# Exploring a minibinder for a Nocardia S1 motif protein

The target is an S1 motif domain-containing protein from Nocardia.

Target sequence: MSRTIRIPAAELADHVGESVVGYGTLTQAGVVQPGGDLVVAVFGVETNRREKSFTPGQLVELEVTE

Starting binder sequence: MSPELLEERMNAAVAAEVAALIGPKVLAIARENPELSEQEVYYIAKDLAEKEVEKRAGGLDKREIQAKARFRFQIMYKNYLRRLAQ

A model of the two together, with the target as the first chain:
């Protein structure tokens, strides 16, 4: 059984390989430098690859196993 | 394909082209100027990305494309630094 936690998007880089509700499996993420005012996250691979931007404080839901 | 997904793919494609163009240029600057901090290198990449996106974005979202191009450069630069540490 999985559960969800809510985290700021700025923390996504620590959760590569986990699933984000509404977006899918996180394959890359990072706070964009300089300034740190945006986060870019990559979901999926190859033909299903999606790139999305977030503000650093935007809350996202992670599916956590165990 | 939805209009939103098409625009997202076009933005990503332009960002990839920009990063491929500016990446080698900024890495060369960093190599030739080892006194530059990581933050200074990112400012140089930001400036070059903005100029290149202005040329290529057309009607697309320039801010989104710039963010994605700069993120792609950050990966390139981290890889460059990792190779130097070997």
């Amino acid at each position: 059984m999985s559960r969800t936690i809510r985290i700021p998007a700025a923390e996504l880089a620590d959760h590569v390989g986990e699933s984000v509700v509404g977006y899918g499996t996180l394959t890359q993420a990072g706070v964009v430098q300089p300034g740190g005012d945006l986060v870019v996250a990559v979901f999926g691979v190859e033909t299903n690859r999606r790139e999305k931007s977030f503000t650093p404080g935007q809350l996202v839901e992670l599916e956590v196993t165990e | 394909m939805s209009p939103e997904l098409l625009e997202e793919r076009m933005n990503a494609a332009v960002a990839a082209e920009v990063a491929a163009l500016i990446g080698p240029k900024v890495l060369a600057i960093a190599r030739e100027n080892p006194e530059l901090s990581e933050q200074e290198v990112y400012y140089i990449a930001k400036d070059l990305a903005e100029k290149e996106v202005e040329k290529r974005a057309g009607g697309l979202d320039k801010r989104e494309i710039q963010a994605k191009a700069r993120f792609r450069f950050q990966i390139m630069y981290k890889n460059y630094l990792r190779r130097l540490a070997q």

All structures and changes in binding described here come from computation, not from experiment.

## 1. A to R at position 67

The binder's A67, in helix 3, lightly brushes the target's V32, L38 and V40. What happens when it becomes R?

The variant scores far below the starting design, which remains the running best. It cannot be placed on the target with confidence, so its contacts are unknown. A long, charged side chain probably fits poorly so close to a hydrophobic patch.

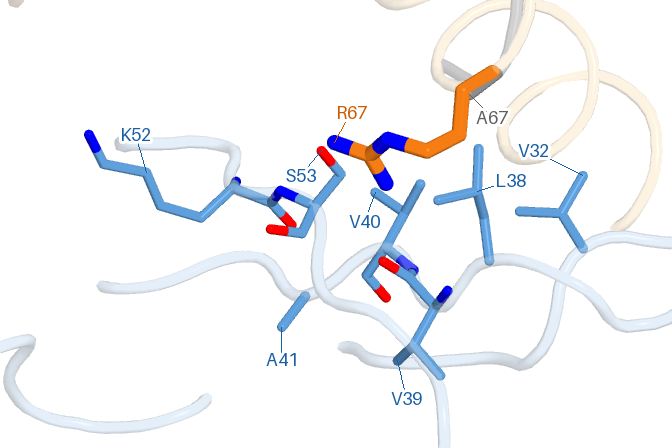
A to R at position 67, overlaid on the earlier pose near target V32, L38 and V40, with the old side chain gray, the new one orange and target residues blue. Throughout, dashed lines are the polar contacts of just the one model drawn; only those that persist from model to model count as bonds in the text.

## 2. F to L at position 71

F71, also in the binder's helix 3, rests against the target's strand residues Q28, A29, G30 and V40. Can L do the same job?

Predicted affinity decreases, and F stays. No reliable bound arrangement emerges, but a plausible explanation is that a broad, flat ring covers the small A29 and G30 better than a branched side chain does.

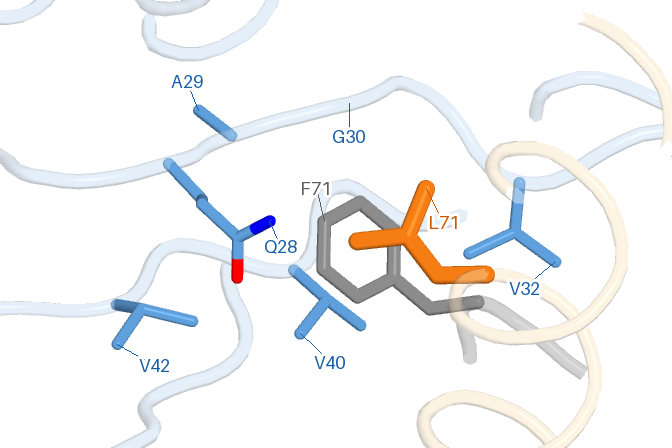
F to L at position 71, beside target Q28, A29, G30 and V40.

## 3. E to D at position 8

In helix 1, the binder's E8 lies against target R50 and K52, forms salt bridges with both, and hydrogen bonds to the backbone of target E51. Does shortening it to D matter?

The substitution is predicted to be tolerated, though it is not kept. D8 only grazes those residues, while binder E64 gains a hydrogen bond to the backbone of target S53. That bond may compensate, or a nearby negative charge may be enough.

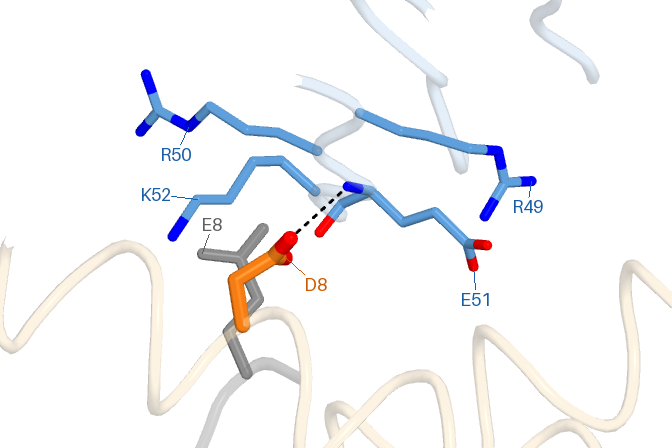
E to D at position 8, near target R50, E51 and K52.

## 4. R to Q at position 70

The binder's R70, in helix 3, leans on target V32 and hydrogen bonds to the backbone of Q33 and P34 in the same loop. How does the shorter, neutral Q fare?

Predicted affinity increases greatly, and this variant becomes the running best. Q70 keeps the V32 contact and the bond to Q33, but not the bond to P34. Elsewhere, binder R63 now meets target L38, and binder K68 meets target V40. An uncharged, less bulky residue may suit this largely nonpolar spot and let the helix settle against it.

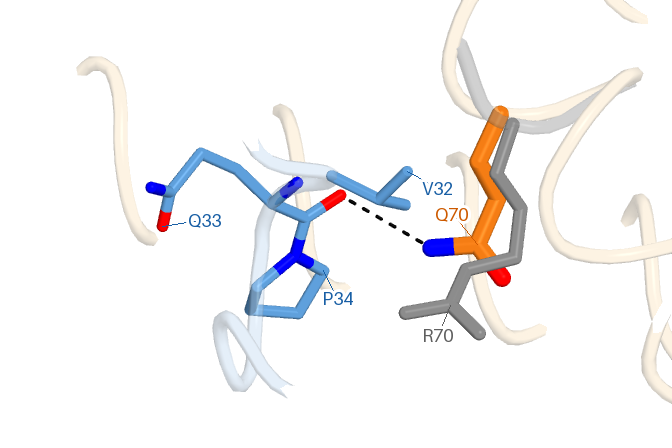
R to Q at position 70, against target V32, Q33 and P34.

## 5. Q to M at position 66

Q66 sits a turn earlier in the binder's helix 3 and makes no lasting contact with the target. Would the more hydrophobic M change anything?

The variant scores about level with the running best and is set aside. M66 finds no steady partner either, so its hydrophobic surface probably has nothing on the target to cover.

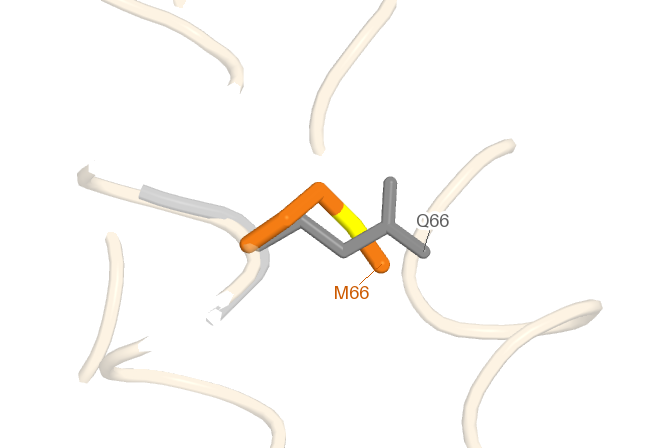
Q to M at position 66, with no target residue close enough to show.

## 6. R to D at position 72

The binder's R72, in helix 3, forms a salt bridge with target E51 but also lies near the positive target R49. What does reversing its charge with D do?

This is predicted to be severely damaging, so R stays. D72 places a negative charge near E51, and binder E8 loses its salt bridge with target K52. Turning attraction to E51 into repulsion likely outweighs any relief near R49.

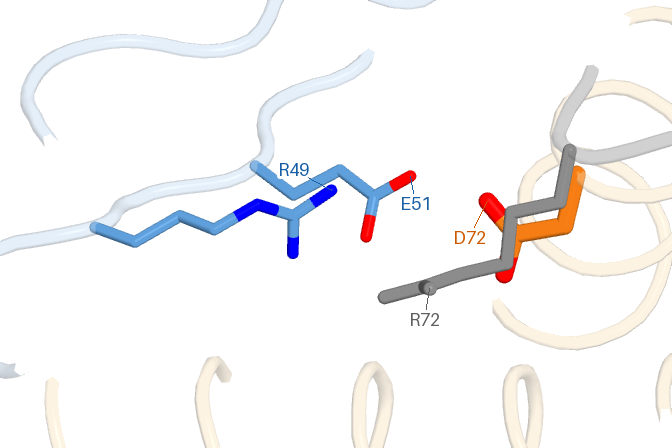
R to D at position 72, near target R49 and E51.

## 7. V to T at position 14

V14, in the binder's helix 1, has no persistent target contact. What follows from replacing it with T, similar in shape but polar?

Predicted affinity is essentially unchanged, and the substitution is not carried forward. T14 also stays clear of the target, which probably explains why its hydroxyl makes little difference.

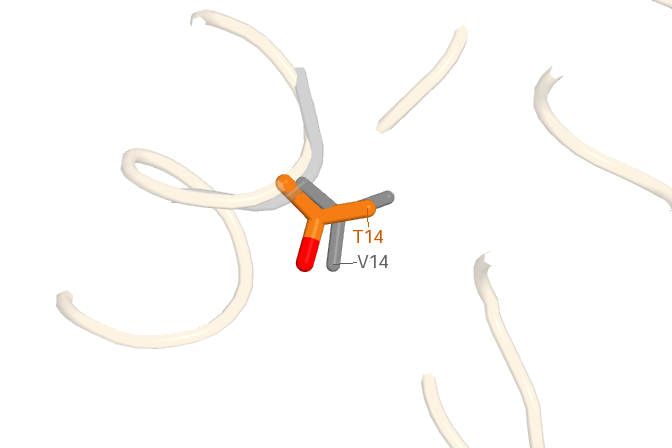
V to T at position 14, with no target residue within drawing range.

## 8. Q to N at position 39

In the running best, Q39 of helix 2 only skims the target's Q33 and P34. How does N, a shorter amide, compare?

The two designs score about the same, and Q is retained. N39 keeps only a faint touch on P34. So marginal a contact seems to leave little to lose by shortening the side chain.

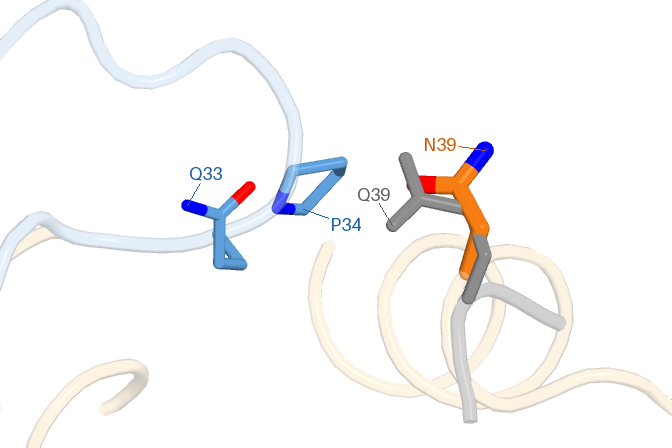
Q to N at position 39, beside target Q33 and P34.

## 9. Q to T at position 70

The binder's Q70 touches target V32 and hydrogen bonds to the backbone of target Q33. Does T, also neutral and polar but smaller, suit this position?

It scores far below the running best and is dropped. T70 still meets V32 but lacks the hydrogen bond, and binder Y42 loses its contact with target P34. T is short, branches next to the backbone and is a poor helix former, so it may disturb how the binder sits against the loop.

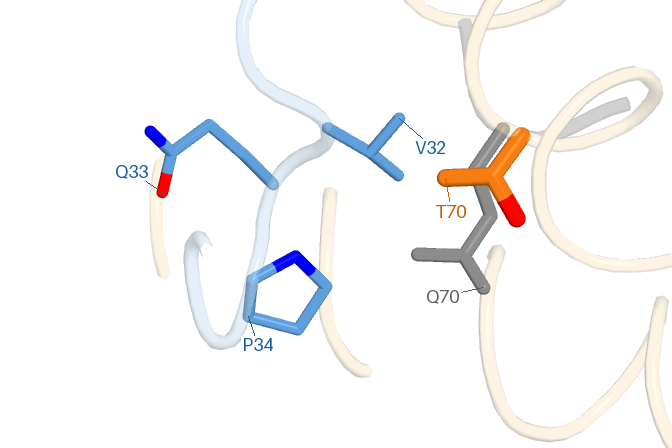
Q to T at position 70, facing target V32, Q33 and P34.

## 10. R to K at position 82

Near the end of helix 3, the binder's R82 has no stable partner on the target. Does it matter if K supplies the positive charge instead?

The substitution is predicted to be tolerated, leaving the running best as it is. K82 likewise makes no steady contact, and either residue is presumably too remote to influence the interface.

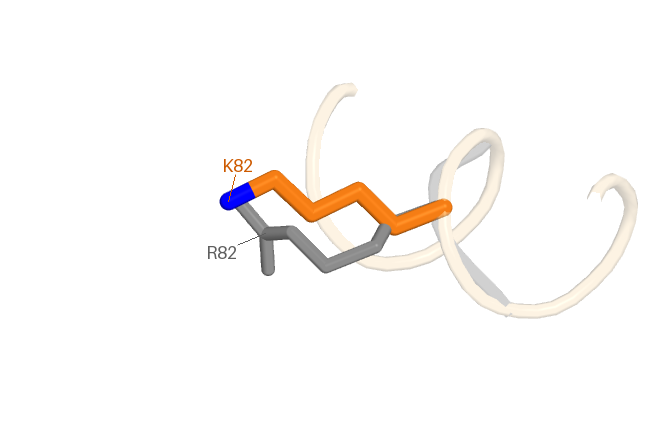
R to K at position 82, with no target residue near enough to appear.

## 11. Y to E at position 43

Y43, in the binder's helix 2, lies against target P34. What happens when its aromatic ring gives way to the acidic E?

Predicted affinity decreases, so Y stays. E43 still reaches P34, but its binder neighbour Y42 no longer does. Aromatic rings stack well on proline, and Y43 may both cover P34 and help hold Y42 in place.

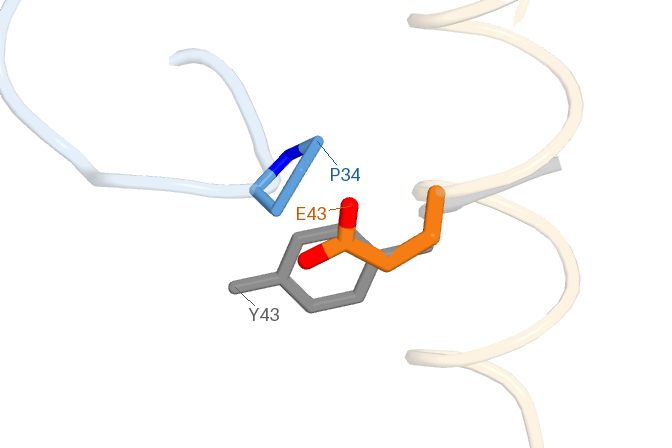
Y to E at position 43, next to target P34.

## 12. Q to M at position 70

Binder Q70 rests on target V32 and bonds to the backbone of target Q33. What does M, similar in length but nonpolar, do in its place?

The substitution is predicted to be advantageous, and the variant with M70 becomes the running best. M70 itself only grazes target V32, Q33 and P34. Binder R9 gains a hydrogen bond to the backbone of target R49, binder F71 trades target Q28 for V42, and binder E8 stops packing against target K52.

The light contacts of M70 do not explain the gain. Taken together, R, Q, T and M suggest that a flexible, uncharged, helix-friendly side chain helps seat the binder, and that a hydrogen bond from this position is dispensable.

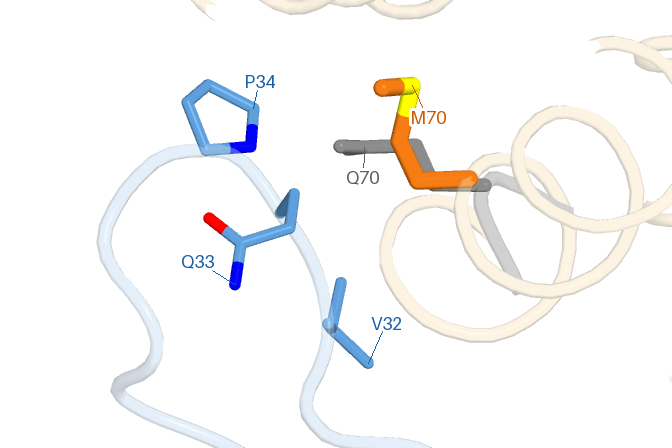
Q to M at position 70, alongside target V32, Q33 and P34.

## 13. K to G at position 46

K46, in the binder's helix 2, also lies against target P34. What is the effect of removing its side chain by substituting G?

Predicted affinity hardly moves, and the running best keeps K. G46 has no steady target contact, while binder A67 gains packing with target V32 and binder F71 regains target Q28. Either these gains offset the loss, or K46 contributes little.

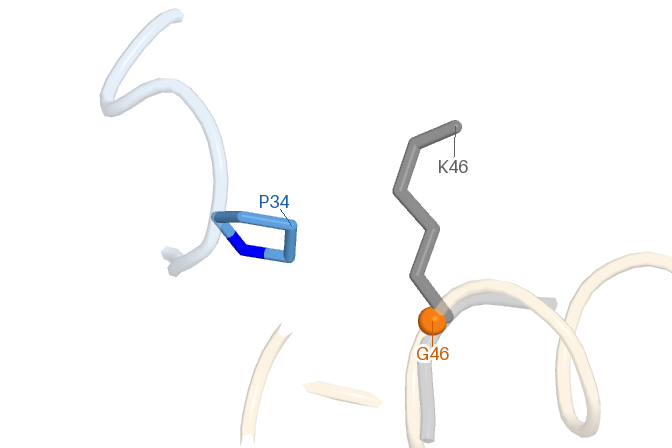
K to G at position 46, near target P34.

## 14. F to Y at position 71

The binder's F71 now covers target A29, G30, V40 and V42. How does the site respond to Y, which adds a hydroxyl to the ring?

The variant scores far below the running best and is discarded. Y71 keeps A29, G30 and V40 but loses V42, and binder K68 comes away from target V40. The hydroxyl is probably costly to bury on this nonpolar surface and may push the ring out of position.

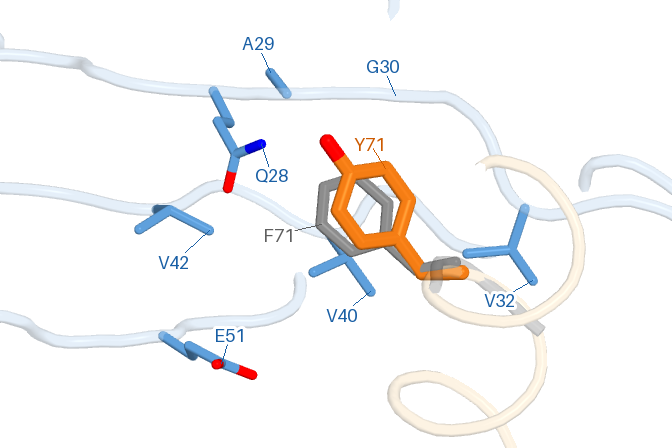
F to Y at position 71, over target A29, G30, V40 and V42.

## 15. R to M at position 9

From helix 1, the binder's R9 hydrogen bonds to the backbone of target loop residues T47 and R49. Can the long but uncharged M stand in?

This substitution is predicted to be damaging and is not adopted. M9 makes no lasting target contact, although binder F71 picks up target Q28. The M side chain cannot donate hydrogen bonds, so helix 1 likely loses a tether to the loop.

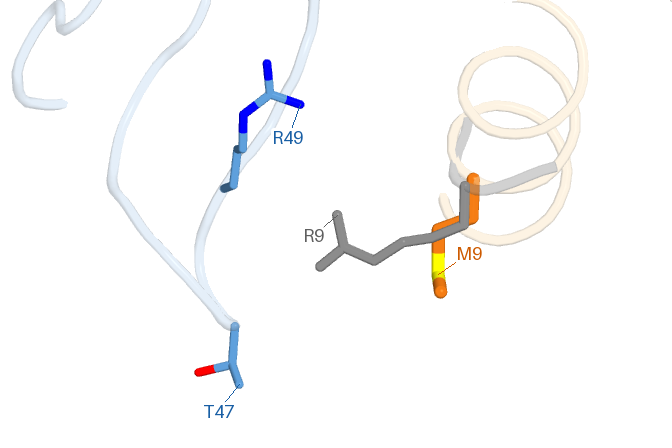
R to M at position 9, near target T47 and R49.

## 16. F to L at position 71, with M70

With M70 in the binder, F71 sits on target A29, G30, V40 and V42. How does L fare in this setting?

Predicted affinity decreases, as it does in the starting design, and F remains. L71 touches A29, G30 and V40 but not V42. Together with the Y variant, this suggests that the site favors both the reach of a ring and a wholly nonpolar side chain.

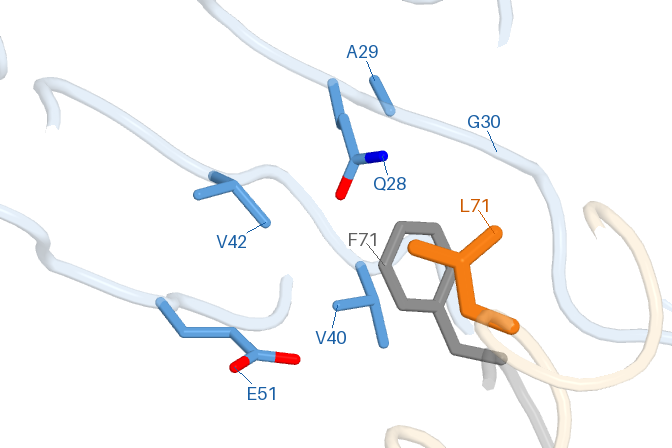
F to L at position 71, against target A29, G30, V40 and V42.

## 17. Q to V at position 74

The binder's Q74, in helix 3, hydrogen bonds to the backbone of target V31 and Q33 and nestles against target V32 and Q33. What does the hydrophobic V do here?

The variant scores below the running best, so Q stays. V74 retains only the packing with Q33, while new contacts join binder E8 to target E51 and binder A67 to target V32. These apparently cannot replace an amide long enough to bond with the target's backbone.

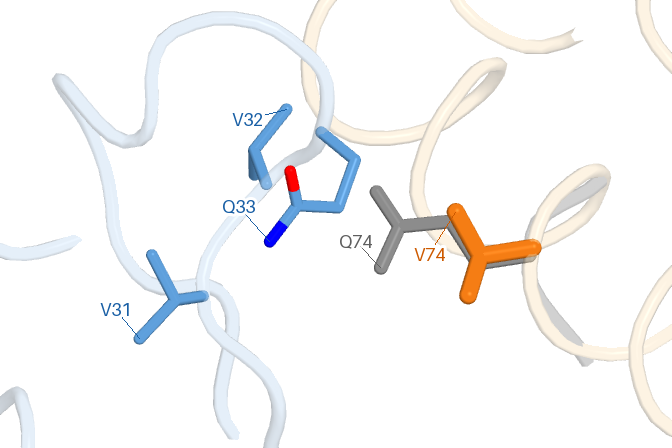
Q to V at position 74, beside target V31, V32 and Q33.

## 18. R to K at position 72

Binder R72 pairs with target E51 while lying close to target R49. Is K, which carries the same charge, interchangeable with it?

The substitution is predicted to be damaging, and R is kept. K72 preserves the salt bridge and remains near R49, and binder E8 gains packing with target K52, so the contacts do not account for the result. The broader charged group of R may simply engage E51 with better geometry.

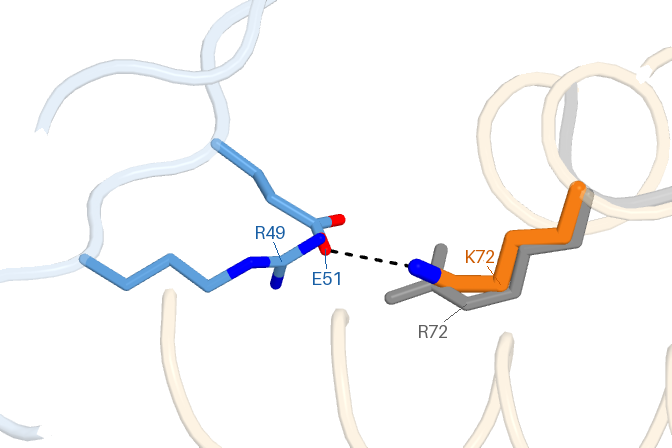
R to K at position 72, with target R49 and E51.

## The best design and what the target favors

The best design differs from the start only by R to M at position 70, reached by way of Q. It scores far above the starting design, and its interface is predicted with confidence.

Final binder sequence: MSPELLEERMNAAVAAEVAALIGPKVLAIARENPELSEQEVYYIAKDLAEKEVEKRAGGLDKREIQAKAMFRFQIMYKNYLRRLAQ

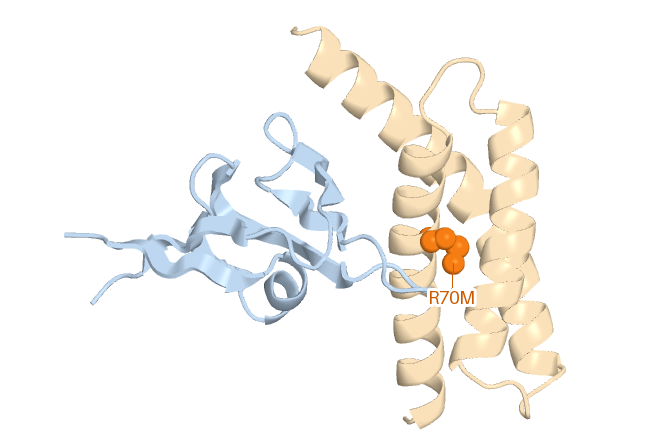
The final complex, with the target pale blue, the binder pale orange and the R to M substitution at position 70 shown as orange spheres.

The predictions favor a binder that lays helix 3 across the target's nonpolar strand surface and the adjoining loop. Binder position 71 prefers F over L or Y for covering target A29, G30, V40 and V42. Position 70 does best with a flexible, uncharged residue, M ahead of Q, while the small A suits position 67 far better than R.

Around this patch, the predictions favor binder Q74 and R9 for hydrogen bonds to the target's backbone, binder R72 for pairing with target E51, and the aromatic binder Y43 against target P34. The substitutions tried at binder positions 8, 39 and 46 are tolerated, as are those away from the interface at 14, 66 and 82.

The predictions argue most strongly against a bulky charged residue at 67, R or the short, branched T at 70, a ring hydroxyl at 71 and a negative charge at 72.